The target was the transposon-transfer assisting protein from Bacillota.

Target sequence: MNNVPFTIEEENLICIYHKHDRRRTIAAISDALPDMDADMRPLAEQTIHKLHNITDAAFEETQFTMTLSDAE

Starting nanobody, numbered sequentially along the chain: EVQLLESGGGEVQPGGSLRLSCAASGFTLSISIVSWYRQAPGKQREWVSTIYFLGRTLYAESVKGRFTISRDNAKNTLYLQMSSLRAEDTAVYYCAKARGLSGDVRDEENYAYWGQGTLVTVKP

Predicted complex (target, then binder):
């Protein structure tokens, strides 16, 4: 139903932990949660939530792009 | 809880070298945006250098070619190797961790966690 867009930060997080498929990517981010600080944890939890709400096909079609915030 | 502890400051002659360290705990350096800032007496704090989670590095124009930012992921420690030091490099040096994974690295408001600083003095 919904196309759930990922924010720049969420795409960066996915790129850091990206594995072959959606489920492995979710697992990688989830395994890292205990090592994240209080600002990073909500970002990771929201990203996991959004990844749960898309299909495997949508994940494979998505070209996740790392965007560094400085325009230089 | 996040902690950032700078060390390695001291007095040095012009043209000399120092290596600053920033021991990090409570977060993982390799998946973070971390920077060095400095504040000279009577001045606003200014950005010096950033290392991104991908290992890309950026430097303020005033320090390019003289300073090198690096990290040791196994020790969760950030470094700033300073060489060809000048009087204008005299400042308290701070390491800082960005709140998230985006934002202008030169904007102090994007940094949620700061160390207490280490003083570098370049003698006349």
């Amino acid at each position: 139903m919904n196309n759930v867009p990922f924010t720049i930060e969420e795409e960066n997080l996915i790129c850091i932990y990206h594995k072959h498929d959606r489920r492995r990517t979710i697992a990688a981010i989830s395994d890292a949660l205990p090592d994240m600080d209080a600002d990073m944890r909500p970002l990771a939890e929201q990203t996991i939530h959004k990844l749960h709400n898309i299909t495997d096909a949508a994940f494979e079609e998505t070209q996740f792009t790392m965007t560094l915030s400085d325009a230089e | 809880e996040v902690q950032l502890l700078e060390s390695g400051g001291g007095e040095v002659q012009p043209g000399g070298s120092l290596r600053l360290s920033c021991a990090a705990s409570g977060f993982t350096l390799s998946i973070s945006i971390v920077s060095w800032y400095r504040q000279a007496p009577g001045k606003q704090r200014e950005w010096v250098s950033t290392i991104y989670f991908l290992g890309r590095t950026l430097y303020a124009e005033s320090v390019k070619g003289r300073f090198t930012i690096s990290r040791d992921n196994a020790k969760n420690t950030l470094y700033l190797q300073m060489s060809s030091l000048r009087a204008e490099d005299t400042a308290v040096y701070y390491c800082a961790k960005a709140r998230g994974l985006s934002g202008d690295v030169r904007d102090e408001e994007n940094y949620a966690y700061w160390g207490q600083g280490t003083l570098v003095t370049v003698k006349p």

All structures and binding outcomes here were computed, with no affinity measurements behind them.

## Trial 1: Leu54→Ser

The binder's Leu54, in CDR2, rested against target Met66. Replacing it with serine was predicted to improve binding, and the variant became the parent sequence. Ser54 only grazed target Met66 and Leu68, but binder Tyr52 gained a hydrogen bond to the target's Asp70 backbone, and binder Tyr113 met target Asp37. A smaller side chain may have let its neighbors settle closer.

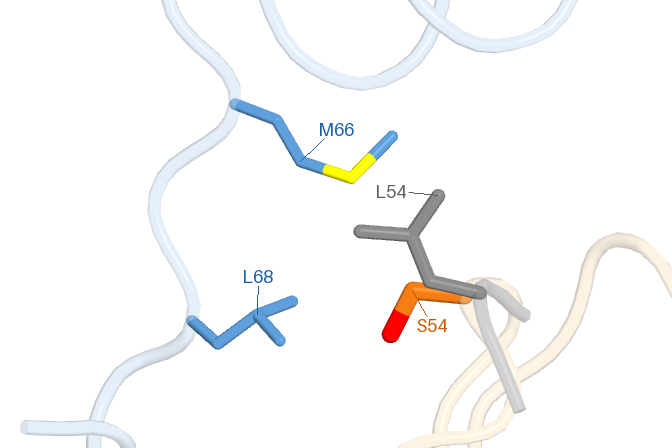
Leu54→Ser beside target Met66 and Leu68, with the old side chain gray, the new one orange and target residues blue. These views use one predicted model apiece and draw its polar contacts as dashes; the text follows the consensus of the predictions, so the two can differ.

## Trial 2: Phe53→Pro/Arg56→Lys

In CDR2, Phe53 spanned target Asn12, Ile16, Met66 and Leu68, while Arg56 touched Leu68. The pair was computed to be strongly unfavorable. Pro53 reached only Ile16, although Lys56 kept Leu68 and formed a salt bridge with target Asp70. Losing the ring's broad, largely nonpolar contact probably outweighed the new charge pairing.

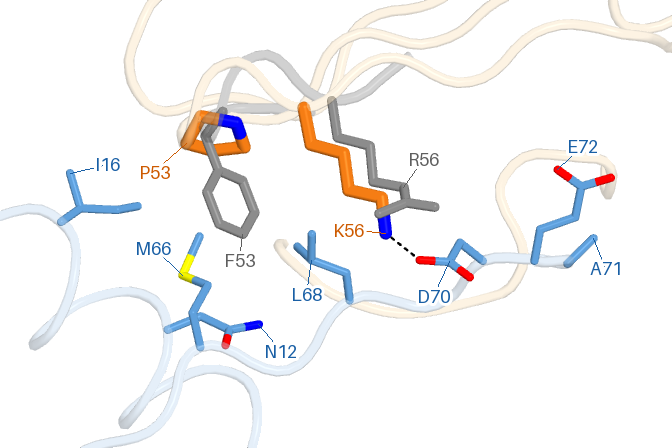
Phe53→Pro/Arg56→Lys with target Asn12, Ile16, Met66, Leu68 and Asp70.

## Trial 3: Phe53→Leu/Leu101→Asn/Gly103→Leu

Two CDR3 residues changed along with Phe53. Leu101 lay against target Leu13, Met40 and Leu43 and hydrogen-bonded through its backbone to Glu9 and Asn12, while the Gly103 backbone bonded to target Ser69. Predicted binding was sharply reduced, and no reliable pose emerged. Putting a polar amide into a hydrophobic patch was a plausible cause, though the replacements were not separated.

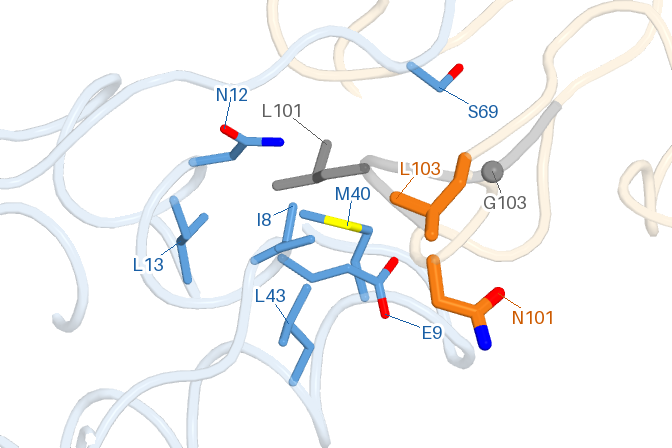
Leu101→Asn/Gly103→Leu laid onto the parent's pose, near target Leu13, Met40, Leu43 and Ser69.

## Trial 4: Gly26→Val/Arg56→Leu/Arg99→His

Gly26 in CDR1 skimmed the target's Asp35–Asp37 stretch, Arg56 touched target Leu68, and Arg99 in CDR3 lay against target Asp39. This variant underperformed in silico. Val26 and Leu56 kept similar contacts and His99 hydrogen-bonded to Asp39, but binder Tyr52 and Gly103 lost their bonds to target Asp70 and Ser69. Removing two positive charges near acidic loops may also have hurt.

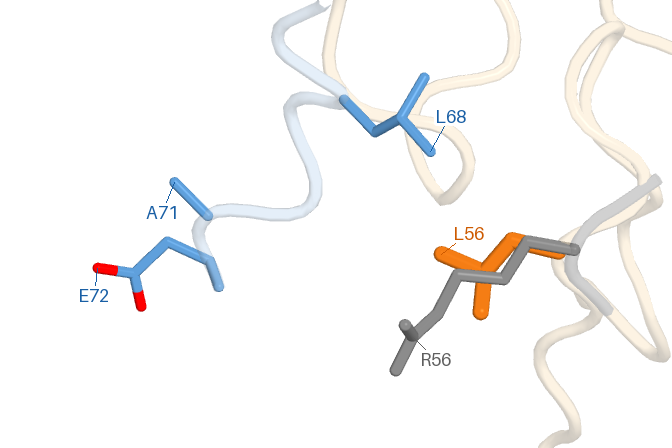
Arg56→Leu beside target Leu68, Ala71 and Glu72.

## Trial 5: Gly26→Asp/Arg106→Glu/Tyr113→Asn

Gly26 sat near target Asp37. In CDR3, Arg106 formed a salt bridge with target Asp70, and Tyr113 covered target Asp37 and Asp39, hydrogen-bonding to the latter. The calculation disfavored the combination. Glu106 held no lasting contact, Asp26 and Asn113 scarcely reached the target, and binder Ile31 slipped off target Ile16 and Tyr17. Repulsion between carboxylates and loss of the tyrosine ring could both have contributed.

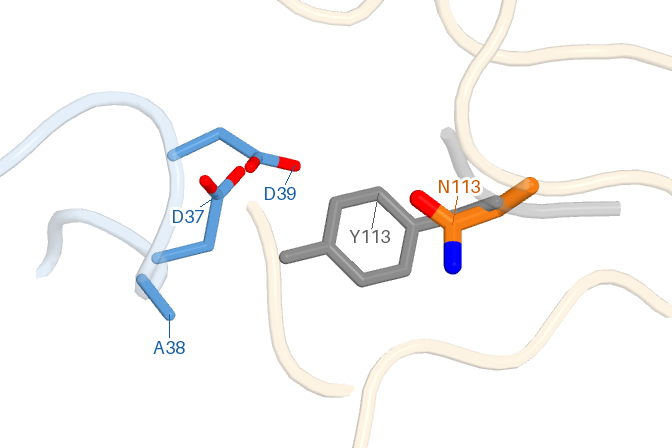
Tyr113→Asn facing target Asp37, Ala38 and Asp39.

## Trial 6: Tyr52→Ser/Leu101→Ile

Tyr52 in CDR2 touched target Leu68 and bonded to the Asp70 backbone, while Leu101 occupied the patch around target Leu13. The replacements were predicted to impair binding. Ile101 retained leucine's partners and Ser52 still touched Leu68, but the Asp70 bond disappeared. Binder Phe53 and Arg56 also left Leu68, and Gly103 released target Ser69. The tyrosine may have braced this region, although a cost from isoleucine's different branching could not be excluded.

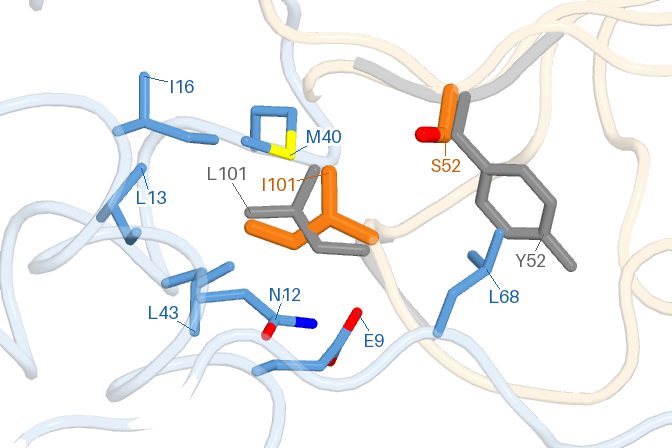
Tyr52→Ser/Leu101→Ile with target Leu13, Met40, Leu43 and Leu68.

## Trial 7: Gly103→His

Gly103 used its backbone to bond to target Ser69. Histidine here was computed to be unfavorable. The bond survived, so the contacts did not explain the result; the loop may have needed glycine's small size or conformational freedom.

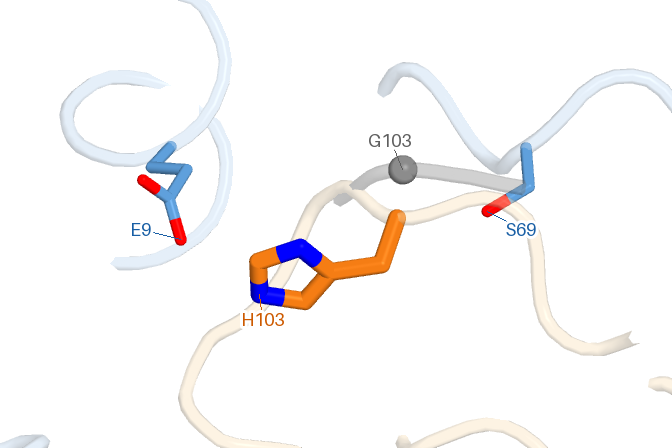
Gly103→His near target Glu9 and Ser69.

## Trial 8: Arg56→Val/Ser102→Phe/Val105→Thr

Arg56 touched target Leu68. In CDR3, Ser102 touched only target Glu9, and the Val105 backbone bonded to target Asp70. Predicted binding was improved, and all three replacements entered the parent sequence. Phe102 reached target Ile8, Glu9, Thr67, Leu68 and Ser69, and Val56 kept Leu68. Thr105 had no stable contact, and binder Leu101 stopped packing against Glu9. The new ring, bridging a target helix and loop, was the likeliest contributor, but it was not tested alone.

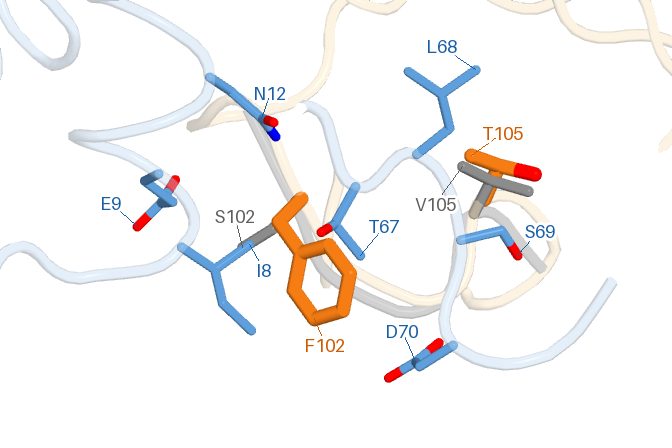
Ser102→Phe/Val105→Thr with target Ile8, Glu9 and Thr67 through Asp70.

## Trial 9: Tyr52→Gln

In the new parent sequence, Tyr52 leaned on target Leu68. Predicted binding was essentially unchanged with glutamine, so tyrosine stayed. Gln52 touched target Leu68 and Ser69 and bonded to the Ser69 backbone, suggesting that a long polar side chain could stand in for the ring.

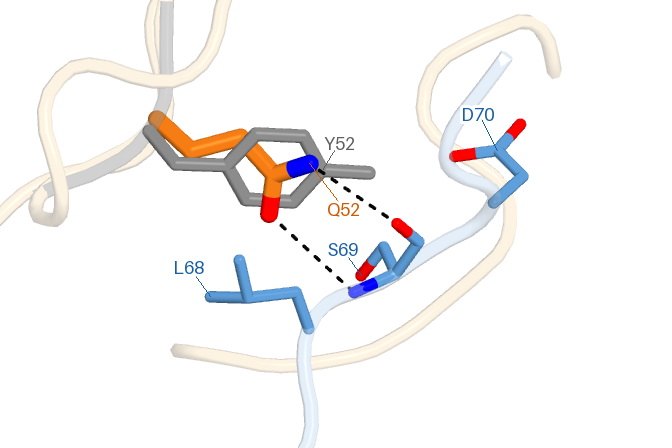
Tyr52→Gln beside target Leu68, Ser69 and Asp70.

## Trial 10: Ile31→Thr

Ile31 in CDR1 nestled against target Ile16, Tyr17 and Met36. Threonine was strongly disfavored by the calculation, and the binder could not be placed with confidence. This parent sequence apparently relied on hydrophobic contact that the smaller, more polar residue could not supply.

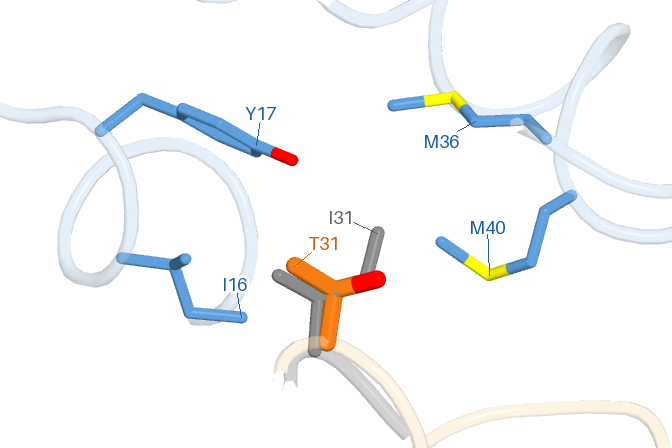
Ile31→Thr laid onto the parent's pose, near target Ile16, Tyr17 and Met36.

## Trial 11: Val56→Tyr/Phe102→Leu/Tyr113→His

Val56 touched target Leu68, Phe102 bridged the target's Ile8 helix and Thr67–Ser69 loop, and Tyr113 covered target Asp37 and Asp39. The variant underperformed badly in silico, giving no dependable pose. Shrinking two aromatic residues while enlarging position 56 may have spoiled the fit, but no single replacement could be blamed.

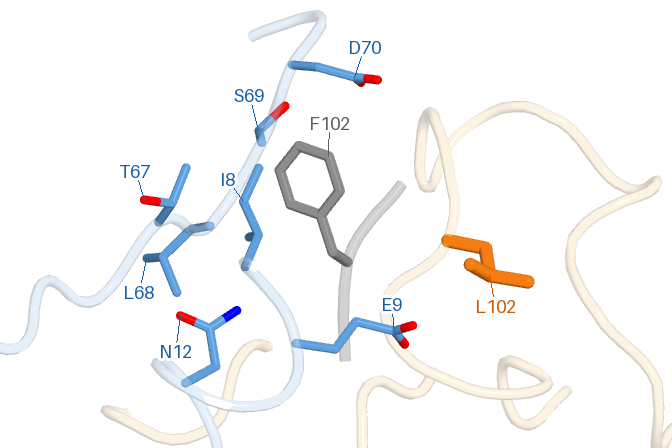
Phe102→Leu laid onto the parent's pose, near target Ile8, Glu9 and Thr67 through Ser69.

## Trial 12: Ile31→Leu/Lys97→Arg

Ile31 contacted target Ile16, Tyr17 and Met36, and Lys97 in CDR3 formed a salt bridge with target Asp37. Together the replacements were predicted to impair binding severely, leaving no trustworthy structure to inspect. Hydrophobicity and charge were preserved, so shape presumably mattered at one or both positions.

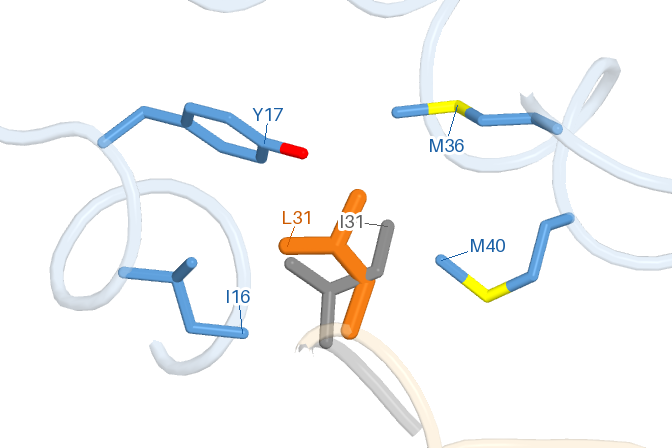
Ile31→Leu laid onto the parent's pose, near target Ile16, Tyr17 and Met36.

## Trial 13: Val56→Arg

Val56 rested on target Leu68. Restoring arginine was computed to be about neutral, and valine stayed. Arg56 touched the same residue, while binder Leu101 gained target Ile16. This suggested that position 56 had contributed little to the improvement in trial 8.

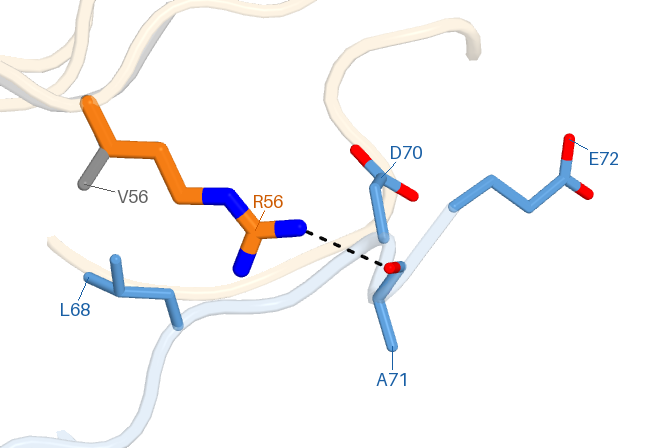
Val56→Arg beside target Leu68, Asp70 and Glu72.

## Trial 14: Arg106→Tyr

Arg106 had no persistent target contact in this parent sequence. With tyrosine, predicted binding was greatly reduced and the pose became uncertain. Direct contacts offered no explanation. Arginine, which had paired with target Asp70 earlier, may have supplied electrostatic attraction or supported the shape of CDR3.

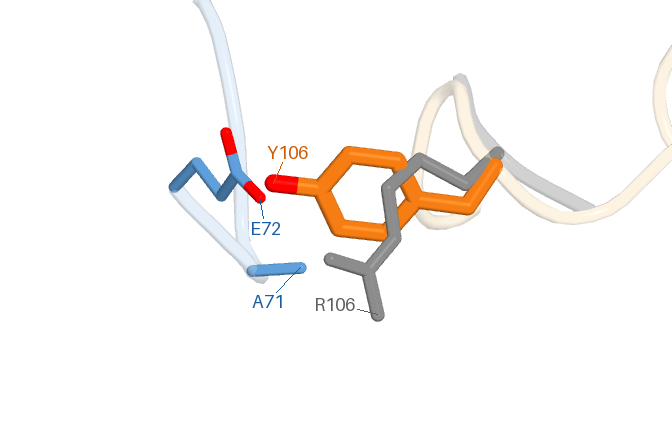
Arg106→Tyr laid onto the parent's pose, near target Ala71 and Glu72.

## Trial 15: Asp104→Ser/Thr105→Val

In CDR3, Asp104 brushed target Asp70, and Thr105 lacked a steady partner. The calculation favored the pair, and both joined the parent sequence. Ser104 hydrogen-bonded to Asp70, while Val105 lay against it and regained its backbone bond. Binder Tyr52 also touched target Ser69 and bonded to its backbone. Relief of repulsion between the aspartates and better packing by valine may both have helped.

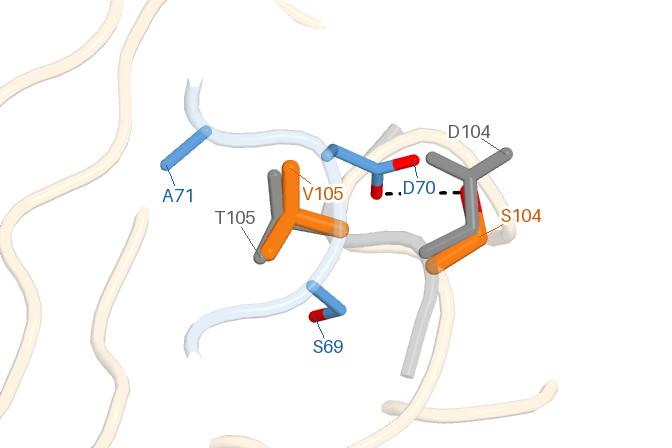
Asp104→Ser/Thr105→Val with target Ser69, Asp70 and Ala71.

## Trial 16: Ile31→Thr

Ile31 still touched target Ile16, Tyr17 and Met36. This time threonine left predicted binding about the same, and it was not carried forward. Thr31 kept only Ile16, which binder Leu101 now also reached. The added contacts around target Asp70 may have cushioned a loss that the parent sequence in trial 10 could not absorb.

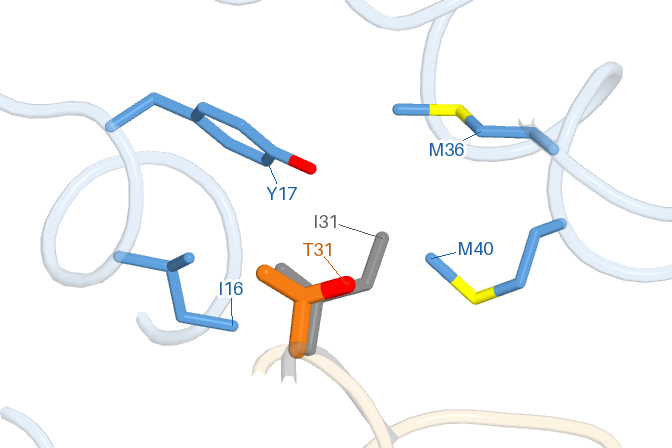
Ile31→Thr beside target Ile16, Tyr17, Met36 and Met40.

## Trial 17: Gly103→Lys/Val105→Leu

Gly103 and Val105 bonded through their backbones to target Ser69 and Asp70, respectively. Enlarging both was computed to be highly unfavorable. Those bonds persisted and binder Phe102 picked up target Leu68, but binder Ser104 lost its Asp70 bond, Ile31 left target Ile16, and Arg99 left target Asp39. Extra bulk may have shifted the whole binder, consistent with the apparent preference for glycine in trial 7.

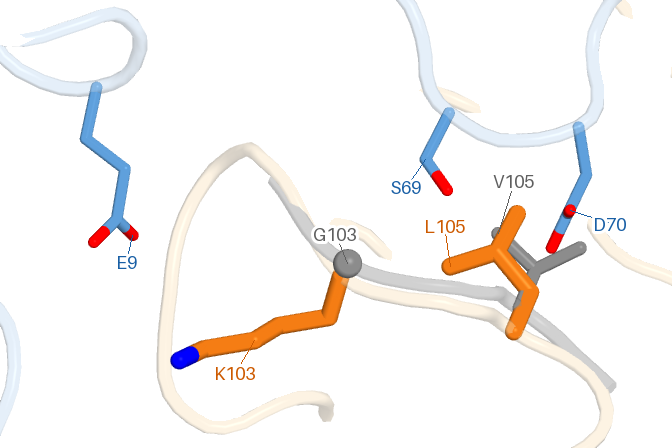
Gly103→Lys/Val105→Leu with target Glu9, Ser69 and Asp70.

## What the predictions favored

The best design came from trial 15 and far outperformed the start in silico, with a confidently modelled interface. Its net replacements were Leu54→Ser/Arg56→Val/Ser102→Phe/Asp104→Ser.

Final sequence: EVQLLESGGGEVQPGGSLRLSCAASGFTLSISIVSWYRQAPGKQREWVSTIYFSGVTLYAESVKGRFTISRDNAKNTLYLQMSSLRAEDTAVYYCAKARGLFGSVRDEENYAYWGQGTLVTVKP

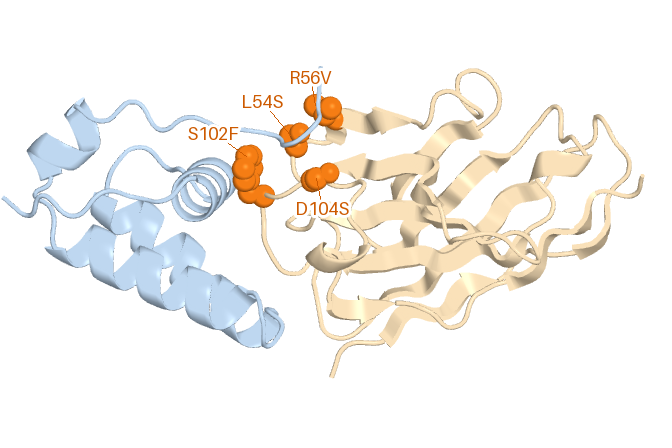
The final complex, with the target pale blue, the binder pale orange and side chains that differ from the start as orange spheres.

The predictions favored hydrophobic binder residues over the target's helices and adjoining loops: Ile31 against Ile16, Tyr17 and Met36; Phe53 against Ile16, Met66 and Leu68; Leu101 against Leu13, Met40 and Leu43; and Phe102 between Ile8 and Ser69.

Around these, the acidic target suited positive charges and hydrogen-bond donors. Binder Lys97, Arg99 and Tyr113 met target Asp37 and Asp39, while Ser104, Arg106 and the Val105 backbone met target Asp70. Small residues were preferred at binder positions 54 and 103, whereas position 52 accepted tyrosine or glutamine and position 56 valine or arginine.

The calculations argued against bulk at 103 and tyrosine at 106. With less certainty, because the evidence came from combined replacements, they also disfavored acidic residues facing the target's aspartates and loss of the rings at 53, 102 and 113. Threonine at 31 was tolerated in only one of two parent sequences, leaving isoleucine the safer predicted choice.